Interviewer: What is the target, and where does the binder sit on it?

Designer: It is a Hyphomicrobiales protein containing a transcription elongation factor GreA/GreB C-terminal domain. The binder, a nanobody, covers a helical stretch and a neighbouring strand and loop. All structures and outcomes here are computed, not measured.

Interviewer: The target sequence is: MSALPTSHISLTARDYAILRGIALHRPLAPRGYYTLLSAKLVCAEVVESVADDVATLDSLVRYRVGAGSTLEHRLVVGSFESMMGTNVSVRSMVGLALIGARAGHEVDLPGREETRVAIETVSPAPRREWVRASGQGLG

The starting nanobody is: EVQLVESGGGLVQAGGSLRLSCVASGIISKTSIMAWYRQPPGNERDWVATIYKKSRDYADSVKGRFTVSRDNAKNTLYLQMNSLEPEDTATYYCWDFKQDIWGQGTLVTVSS

Here is the predicted structure of the unmutated complex.
Amino acid sequence: MSALPTSHISLTARDYAILRGIALHRPLAPRGYYTLLSAKLVCAEVVESVADDVATLDSLVRYRVGAGSTLEHRLVVGSFESMMGTNVSVRSMVGLALIGARAGHEVDLPGREETRVAIETVSPAPRREWVRASGQGLG
Amino acid sequence: EVQLVESGGGLVQAGGSLRLSCVASGIISKTSIMAWYRQPPGNERDWVATIYKKSRDYADSVKGRFTVSRDNAKNTLYLQMNSLEPEDTATYYCWDFKQDIWGQGTLVTVSS
Repeated sequence: MSALPTSHISLTARDYAILRGIALHRPLAPRGYYTLLSAKLVCAEVVESVADDVATLDSLVRYRVGAGSTLEHRLVVGSFESMMGTNVSVRSMVGLALIGARAGHEVDLPGREETRVAIETVSPAPRREWVRASGQGLG
Repeated sequence: EVQLVESGGGLVQAGGSLRLSCVASGIISKTSIMAWYRQPPGNERDWVATIYKKSRDYADSVKGRFTVSRDNAKNTLYLQMNSLEPEDTATYYCWDFKQDIWGQGTLVTVSS
């Protein structure tokens, strides 16, 4: 039995493609980040859309790392300067653990034997429901 | 064997447009996930756009300027790039999920 994420890893096509791109830079002797990345790419069910309680890019995720305090961050592909305030990046071990995982589940972090990421809630980012061109009033 | 071949790259001035094509030499599932990536000089290959069934998704840096589409009869994936900026300079690659294959890339250079 693997200590990898459960069989309920769900990724949108977008999120899968982003992670696949990151995997192109996997070193020959991969360390924890790339081990978890590979496991998610192998195990993920790729879907057109995920349930609201599954973390995707732009989700707001409430979570804990180990015995720490609850954090609430938006999951992004991300630059480092935005990570520690309001965002967590999928380029970090923690962000990678979150993406595709469902609220109520835990993910073991490779290379940190007693550290787990516990996902409490997932909220989708605000949707831009008015994104289409309607034809009315556009001229 | 299936191969992906990108074309349509070239030199263009800022503000200009280009249309990239990615032609498959074999049968590609019309319901496969396909995507465009780009690799700026000296940098990593980054995701640009994905097409899957009805869904089309774009990186924030290209949203509103680039449009991905496919023509299943011609076995071709397209990337329409408008309002090009110097930061769009990169080699552009297409990718197919089901075959897990990449094209060889097409270079886009956007000058000021």

How do they meet?

Designer: Numbering runs sequentially along each chain, with no antibody scheme. The target's helical face spans A13 to H25, beside strand residues V46 and V47 and loop residue E48. The binder lays framework residues, including Y37, W47 and W102, along that face. CDR1 and CDR2 gather around target A13, and CDR3 meets target Y16 and R20.

Interviewer: The first trial is F97→Y, in the binder's CDR3. How does it fare?

Designer: It ranks far lower than the start. F97 rests against target Y16 and V46, whereas the variant cannot be placed reliably. The added hydroxyl may fit poorly against that largely nonpolar patch.

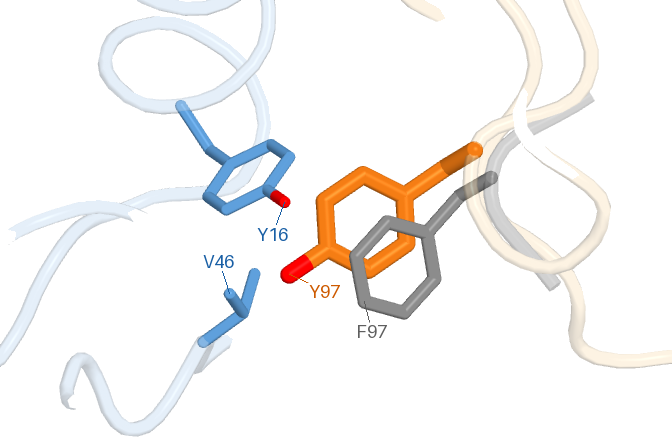
F97→Y is overlaid on the earlier pose, with the old side chain gray, the new one orange and target Y16 and V46 blue. Each close-up shows one of several predicted models, with close polar atoms joined by dashes; a bond that most other predictions lack is treated as absent in the text.

Interviewer: What about Q99→K, in the same loop?

Designer: That is a large predicted loss. Q99 has no lasting contact with the target, yet lysine leaves the docking uncertain. The contacts do not explain it.

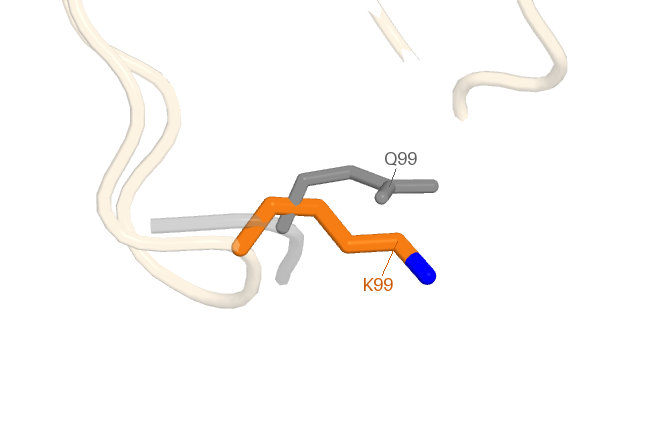
Q99→K is shown on the earlier pose, with no target residue near enough to draw.

Interviewer: And A35→M, in CDR1?

Designer: It ranks much lower. A35 only grazes target A17, and with methionine no dependable arrangement emerges. I infer that there is little room for a long side chain facing the helix.

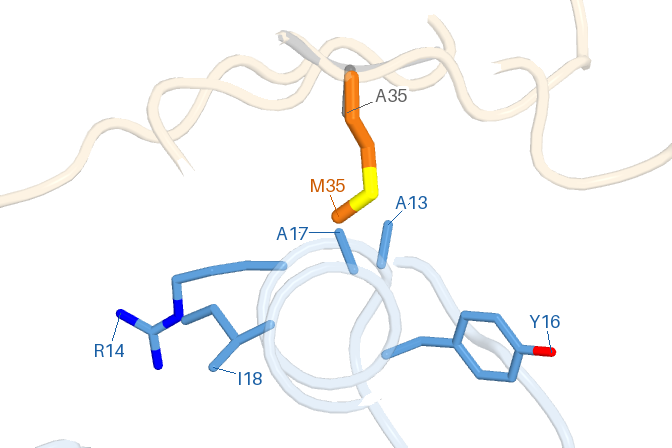
A35→M is overlaid on the earlier pose beside target A13, R14, Y16, A17 and I18.

Interviewer: How does F97→V compare?

Designer: It ranks about level, so the start remains the working design. Valine keeps target Y16, trades V46 for A17 and R20, and hydrogen-bonds to R20 through its backbone. The binder shifts, gaining contacts with target Y16, V46 and E48 through CDR1 and CDR2 while losing some framework packing on A17 and L24. These changes may cancel out.

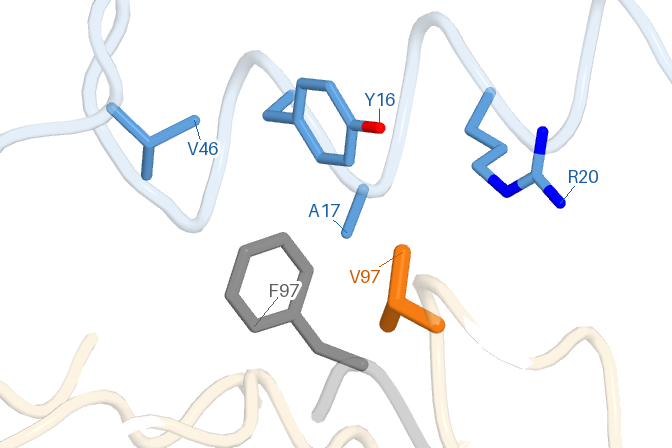
F97→V appears with target Y16, A17, R20 and V46.

Interviewer: What does D100→S do in CDR3?

Designer: It brings a large predicted loss. D100 forms a salt bridge with target R20, which neutral serine cannot do, and the variant has no convincing placement. That charge pair may help anchor the loop.

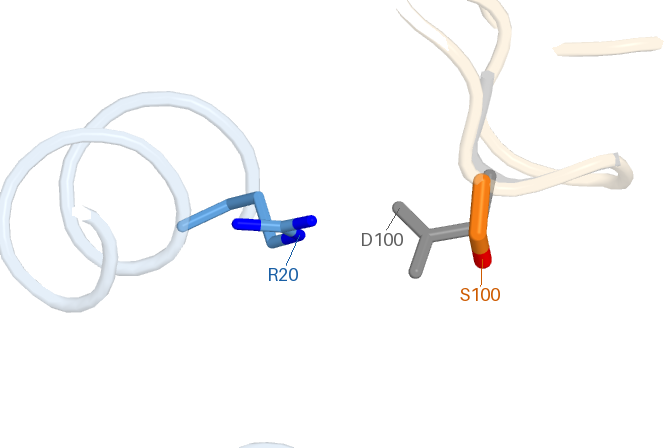
D100→S is laid onto the earlier pose next to target R20.

Interviewer: And D100→K?

Designer: This too ranks far lower, and where the binder sits becomes unclear. Lysine replaces the partner of target R20 with another positive charge, so repulsion plausibly adds to the missing salt bridge.

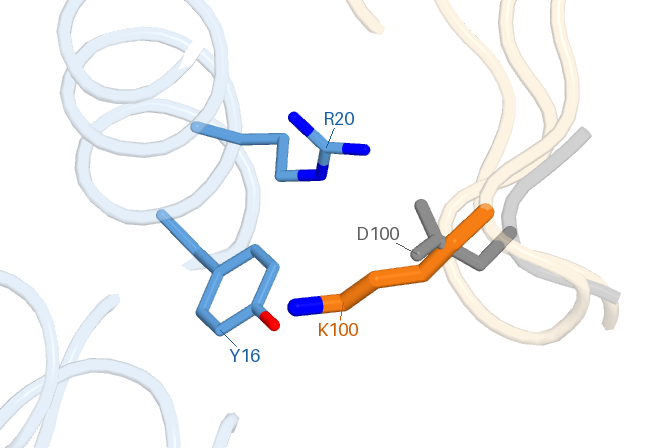
D100→K is shown on the earlier pose with target Y16 and R20.

Interviewer: What happens with A35→L?

Designer: The design drops far down the ranking. Alanine's light touch on target A17 gives way to an unresolved complex. Leucine and methionine are both hydrophobic and much larger than alanine, which suggests that bulk is the trouble.

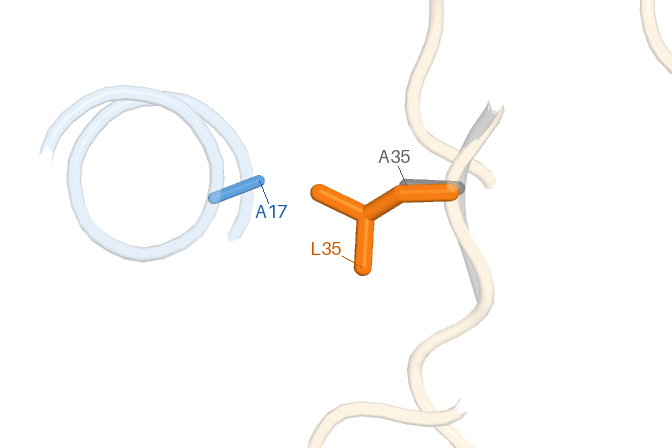
A35→L is overlaid on the earlier pose opposite target A17.

Interviewer: In CDR2, how does T50→Y do?

Designer: The predicted loss is large. T50 lies against target A13 and R14, and the tyrosine variant has no trustworthy fit. An aromatic ring probably needs more space than the helix leaves there.

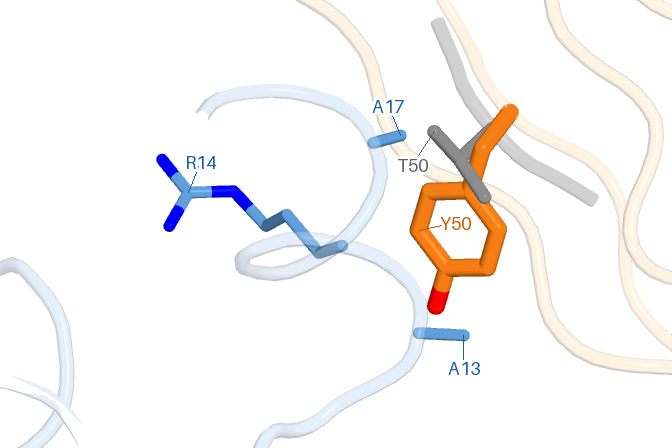
T50→Y appears with target A13, R14 and A17.

Interviewer: And S55→G, also in CDR2?

Designer: It ranks far lower. S55 merely brushes target E48, yet with glycine the binder's position is in doubt. So faint a contact hardly explains that, though glycine's flexibility might unsettle the loop.

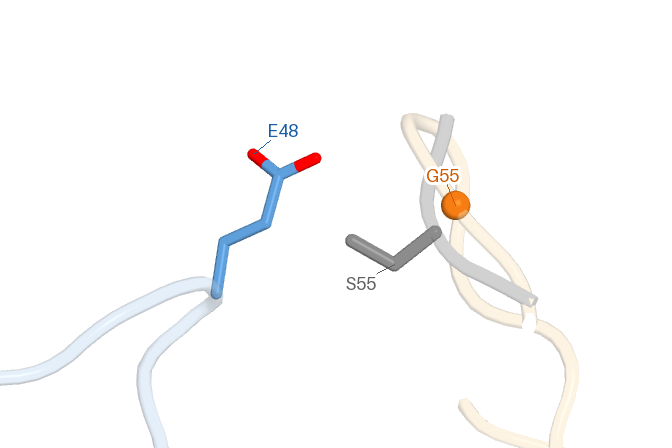
S55→G is laid onto the earlier pose near target E48.

Interviewer: What comes of Y52→F, in that same loop?

Designer: It ranks higher and becomes the working design. Y52 packs against target A13 and E48, and phenylalanine keeps both while adding V47. Without its hydroxyl, the ring may settle more comfortably between helix and strand, with no polar group to satisfy.

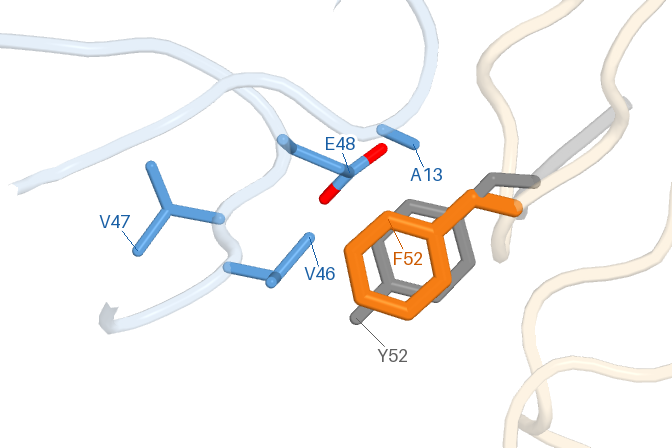
Y52→F is shown among target A13, V46, V47 and E48.

Interviewer: On that background, what about I33→V in CDR1?

Designer: The ranking is essentially unchanged, and isoleucine stays. I33 touches target A13 and V46, while valine, one carbon smaller, reaches only A13. Binder W95 picks up target A17, which may compensate.

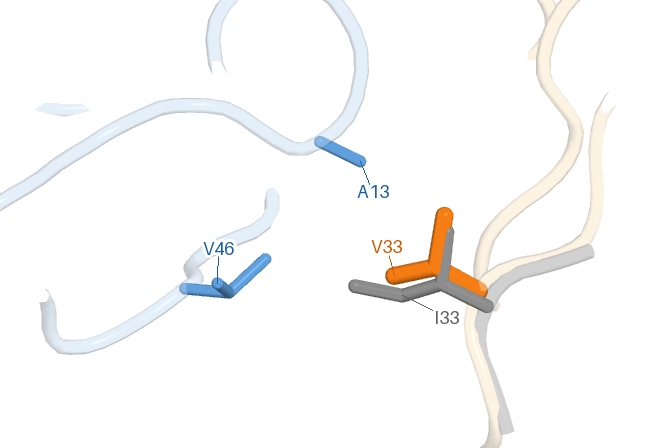
I33→V appears beside target A13 and V46.

Interviewer: How does F97→S turn out?

Designer: It is a predicted gain, and joins F52 in the working design. The ring's packing on target Y16 and V46 goes, and serine only skims Y16. Elsewhere, binder I33 gains target Y16, binder F52 gains V46, and the backbone of binder S55 hydrogen-bonds to E48. A small residue here seems to let the other loops close in, so a side chain can touch less while the design improves.

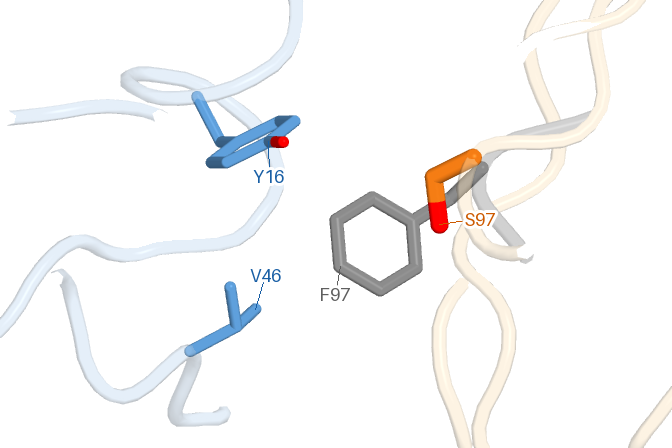
F97→S is shown with target Y16 and V46.

Interviewer: What is the result of D100→Y?

Designer: It ranks far below the working design. The salt bridge to target R20 disappears, and tyrosine finds no stable partner. Binder R45 also loses target L24. A new salt bridge from binder E44 to target R91 apparently cannot make up the difference.

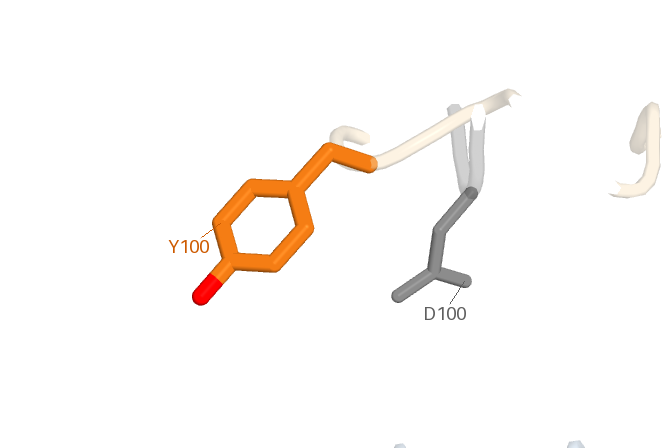
D100→Y is shown with the old binder laid onto the new pose and no target residue close enough to draw.

Interviewer: And K54→R, in CDR2?

Designer: That is roughly a tie, so lysine stays. Both residues hydrogen-bond to target E48 through the backbone, which is probably why exchanging one positive side chain for another matters little.

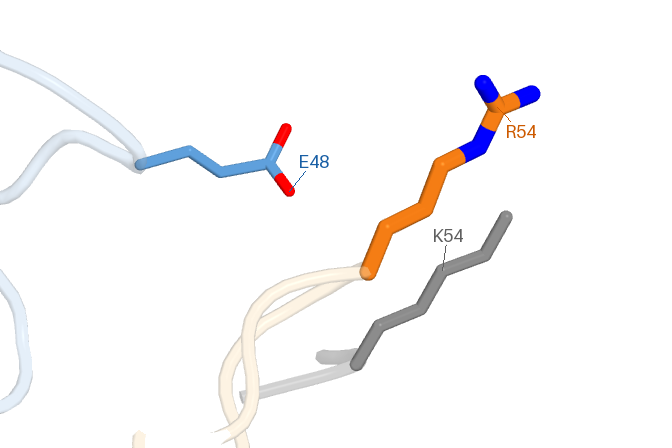
K54→R appears next to target E48.

Interviewer: Where does I33→M land?

Designer: It ranks lower. Methionine meets the same target residues as isoleucine now does: A13, Y16 and V46. However, binder W95 loses its contact with target A17, and binder K63 comes near target R128, a like charge. The longer side chain may nudge the binder into a less favorable position.

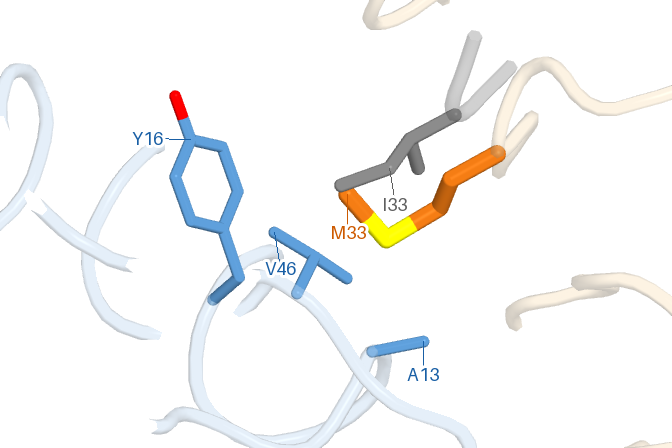
I33→M is shown against target A13, Y16 and V46.

Interviewer: What does the mutation S97→T do?

Designer: It gives a large predicted loss. Where serine hardly meets target Y16, threonine presses on Y16 and A17 and makes a backbone hydrogen bond to R20. Meanwhile binder W95 loses Y16 and A17, and binder Y37 loses its packing on A17. The extra methyl may displace more useful contacts. Similarly shaped valine also cost Y37 that packing, and its tie was against phenylalanine in an earlier design.

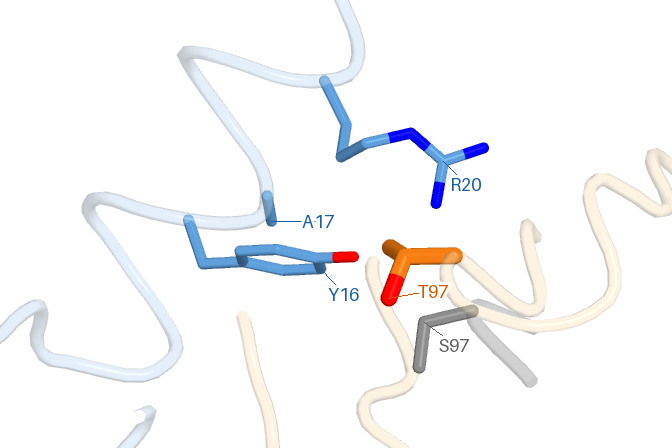
S97→T appears with target Y16, A17 and R20, the old binder laid onto the new pose.

Interviewer: How about D100→E?

Designer: It ranks much lower. Glutamate preserves the salt bridge to target R20, but binder S55 no longer packs against target E48, nor binder W95 against A17. Charge alone appears insufficient: a side chain one carbon longer may hold the binder in a different position.

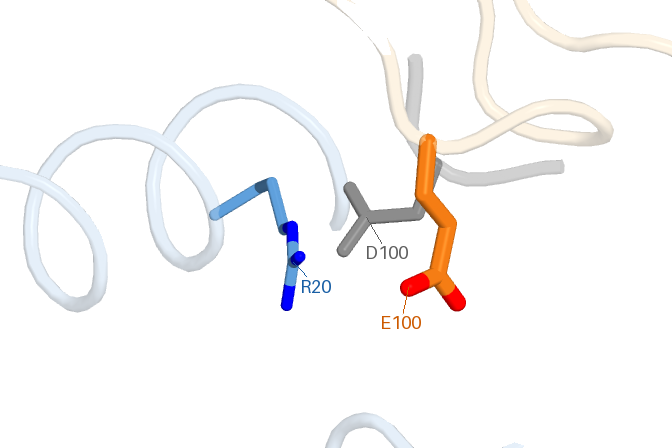
D100→E is shown facing target R20.

Interviewer: And F52→H?

Designer: That is a predicted loss. Phenylalanine spans target A13, V46, V47 and E48, while histidine retains only A13. The backbone hydrogen bonds from binder K54 and S55 to E48 vanish, as does binder R45's packing on target H25, though binder T50 gains A17. A smaller, more polar ring seems less able to hold CDR2 against the strand.

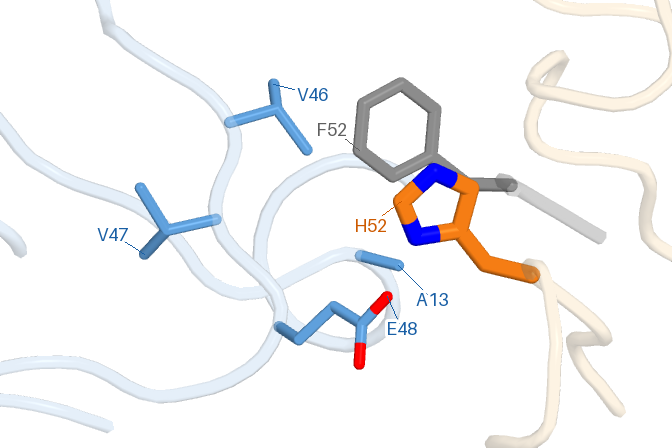
F52→H appears with target A13, V46, V47 and E48.

Interviewer: Which design comes out best overall?

Designer: The one carrying Y52→F + F97→S. It ranks far higher than the start, and its interface is predicted with confidence. Its sequence is: EVQLVESGGGLVQAGGSLRLSCVASGIISKTSIMAWYRQPPGNERDWVATIFKKSRDYADSVKGRFTVSRDNAKNTLYLQMNSLEPEDTATYYCWDSKQDIWGQGTLVTVSS

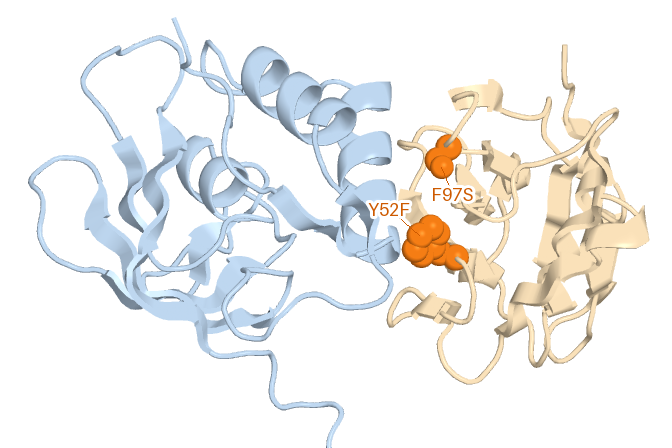
The whole final complex shows the target in pale blue, the binder in pale orange and the side chains that differ from the start as orange spheres.

Interviewer: So what does this target want from a binder?

Designer: The predictions favor broad aromatic cover of the helix. Binder Y37, W47, W95 and W102 supply it between target R14 and L24, although no trial varies them. At binder position 100 they favor aspartate, paired with target R20, and both its charge and its length seem to count.

Toward the strand, they favor phenylalanine at binder position 52 over the more polar tyrosine or histidine, with the backbones of K54 and S55 bonding to target E48. Binder position 54 accepts lysine or arginine, and position 33 suits isoleucine or valine better than methionine.

Elsewhere on the binder they favor compact side chains: alanine at 35, threonine at 50 and serine at 97. What they argue against is glycine at 55, lysine at 99, replacing D100, and added bulk at 35, 50 or 97, where it may keep the rest of the binder from seating against the target.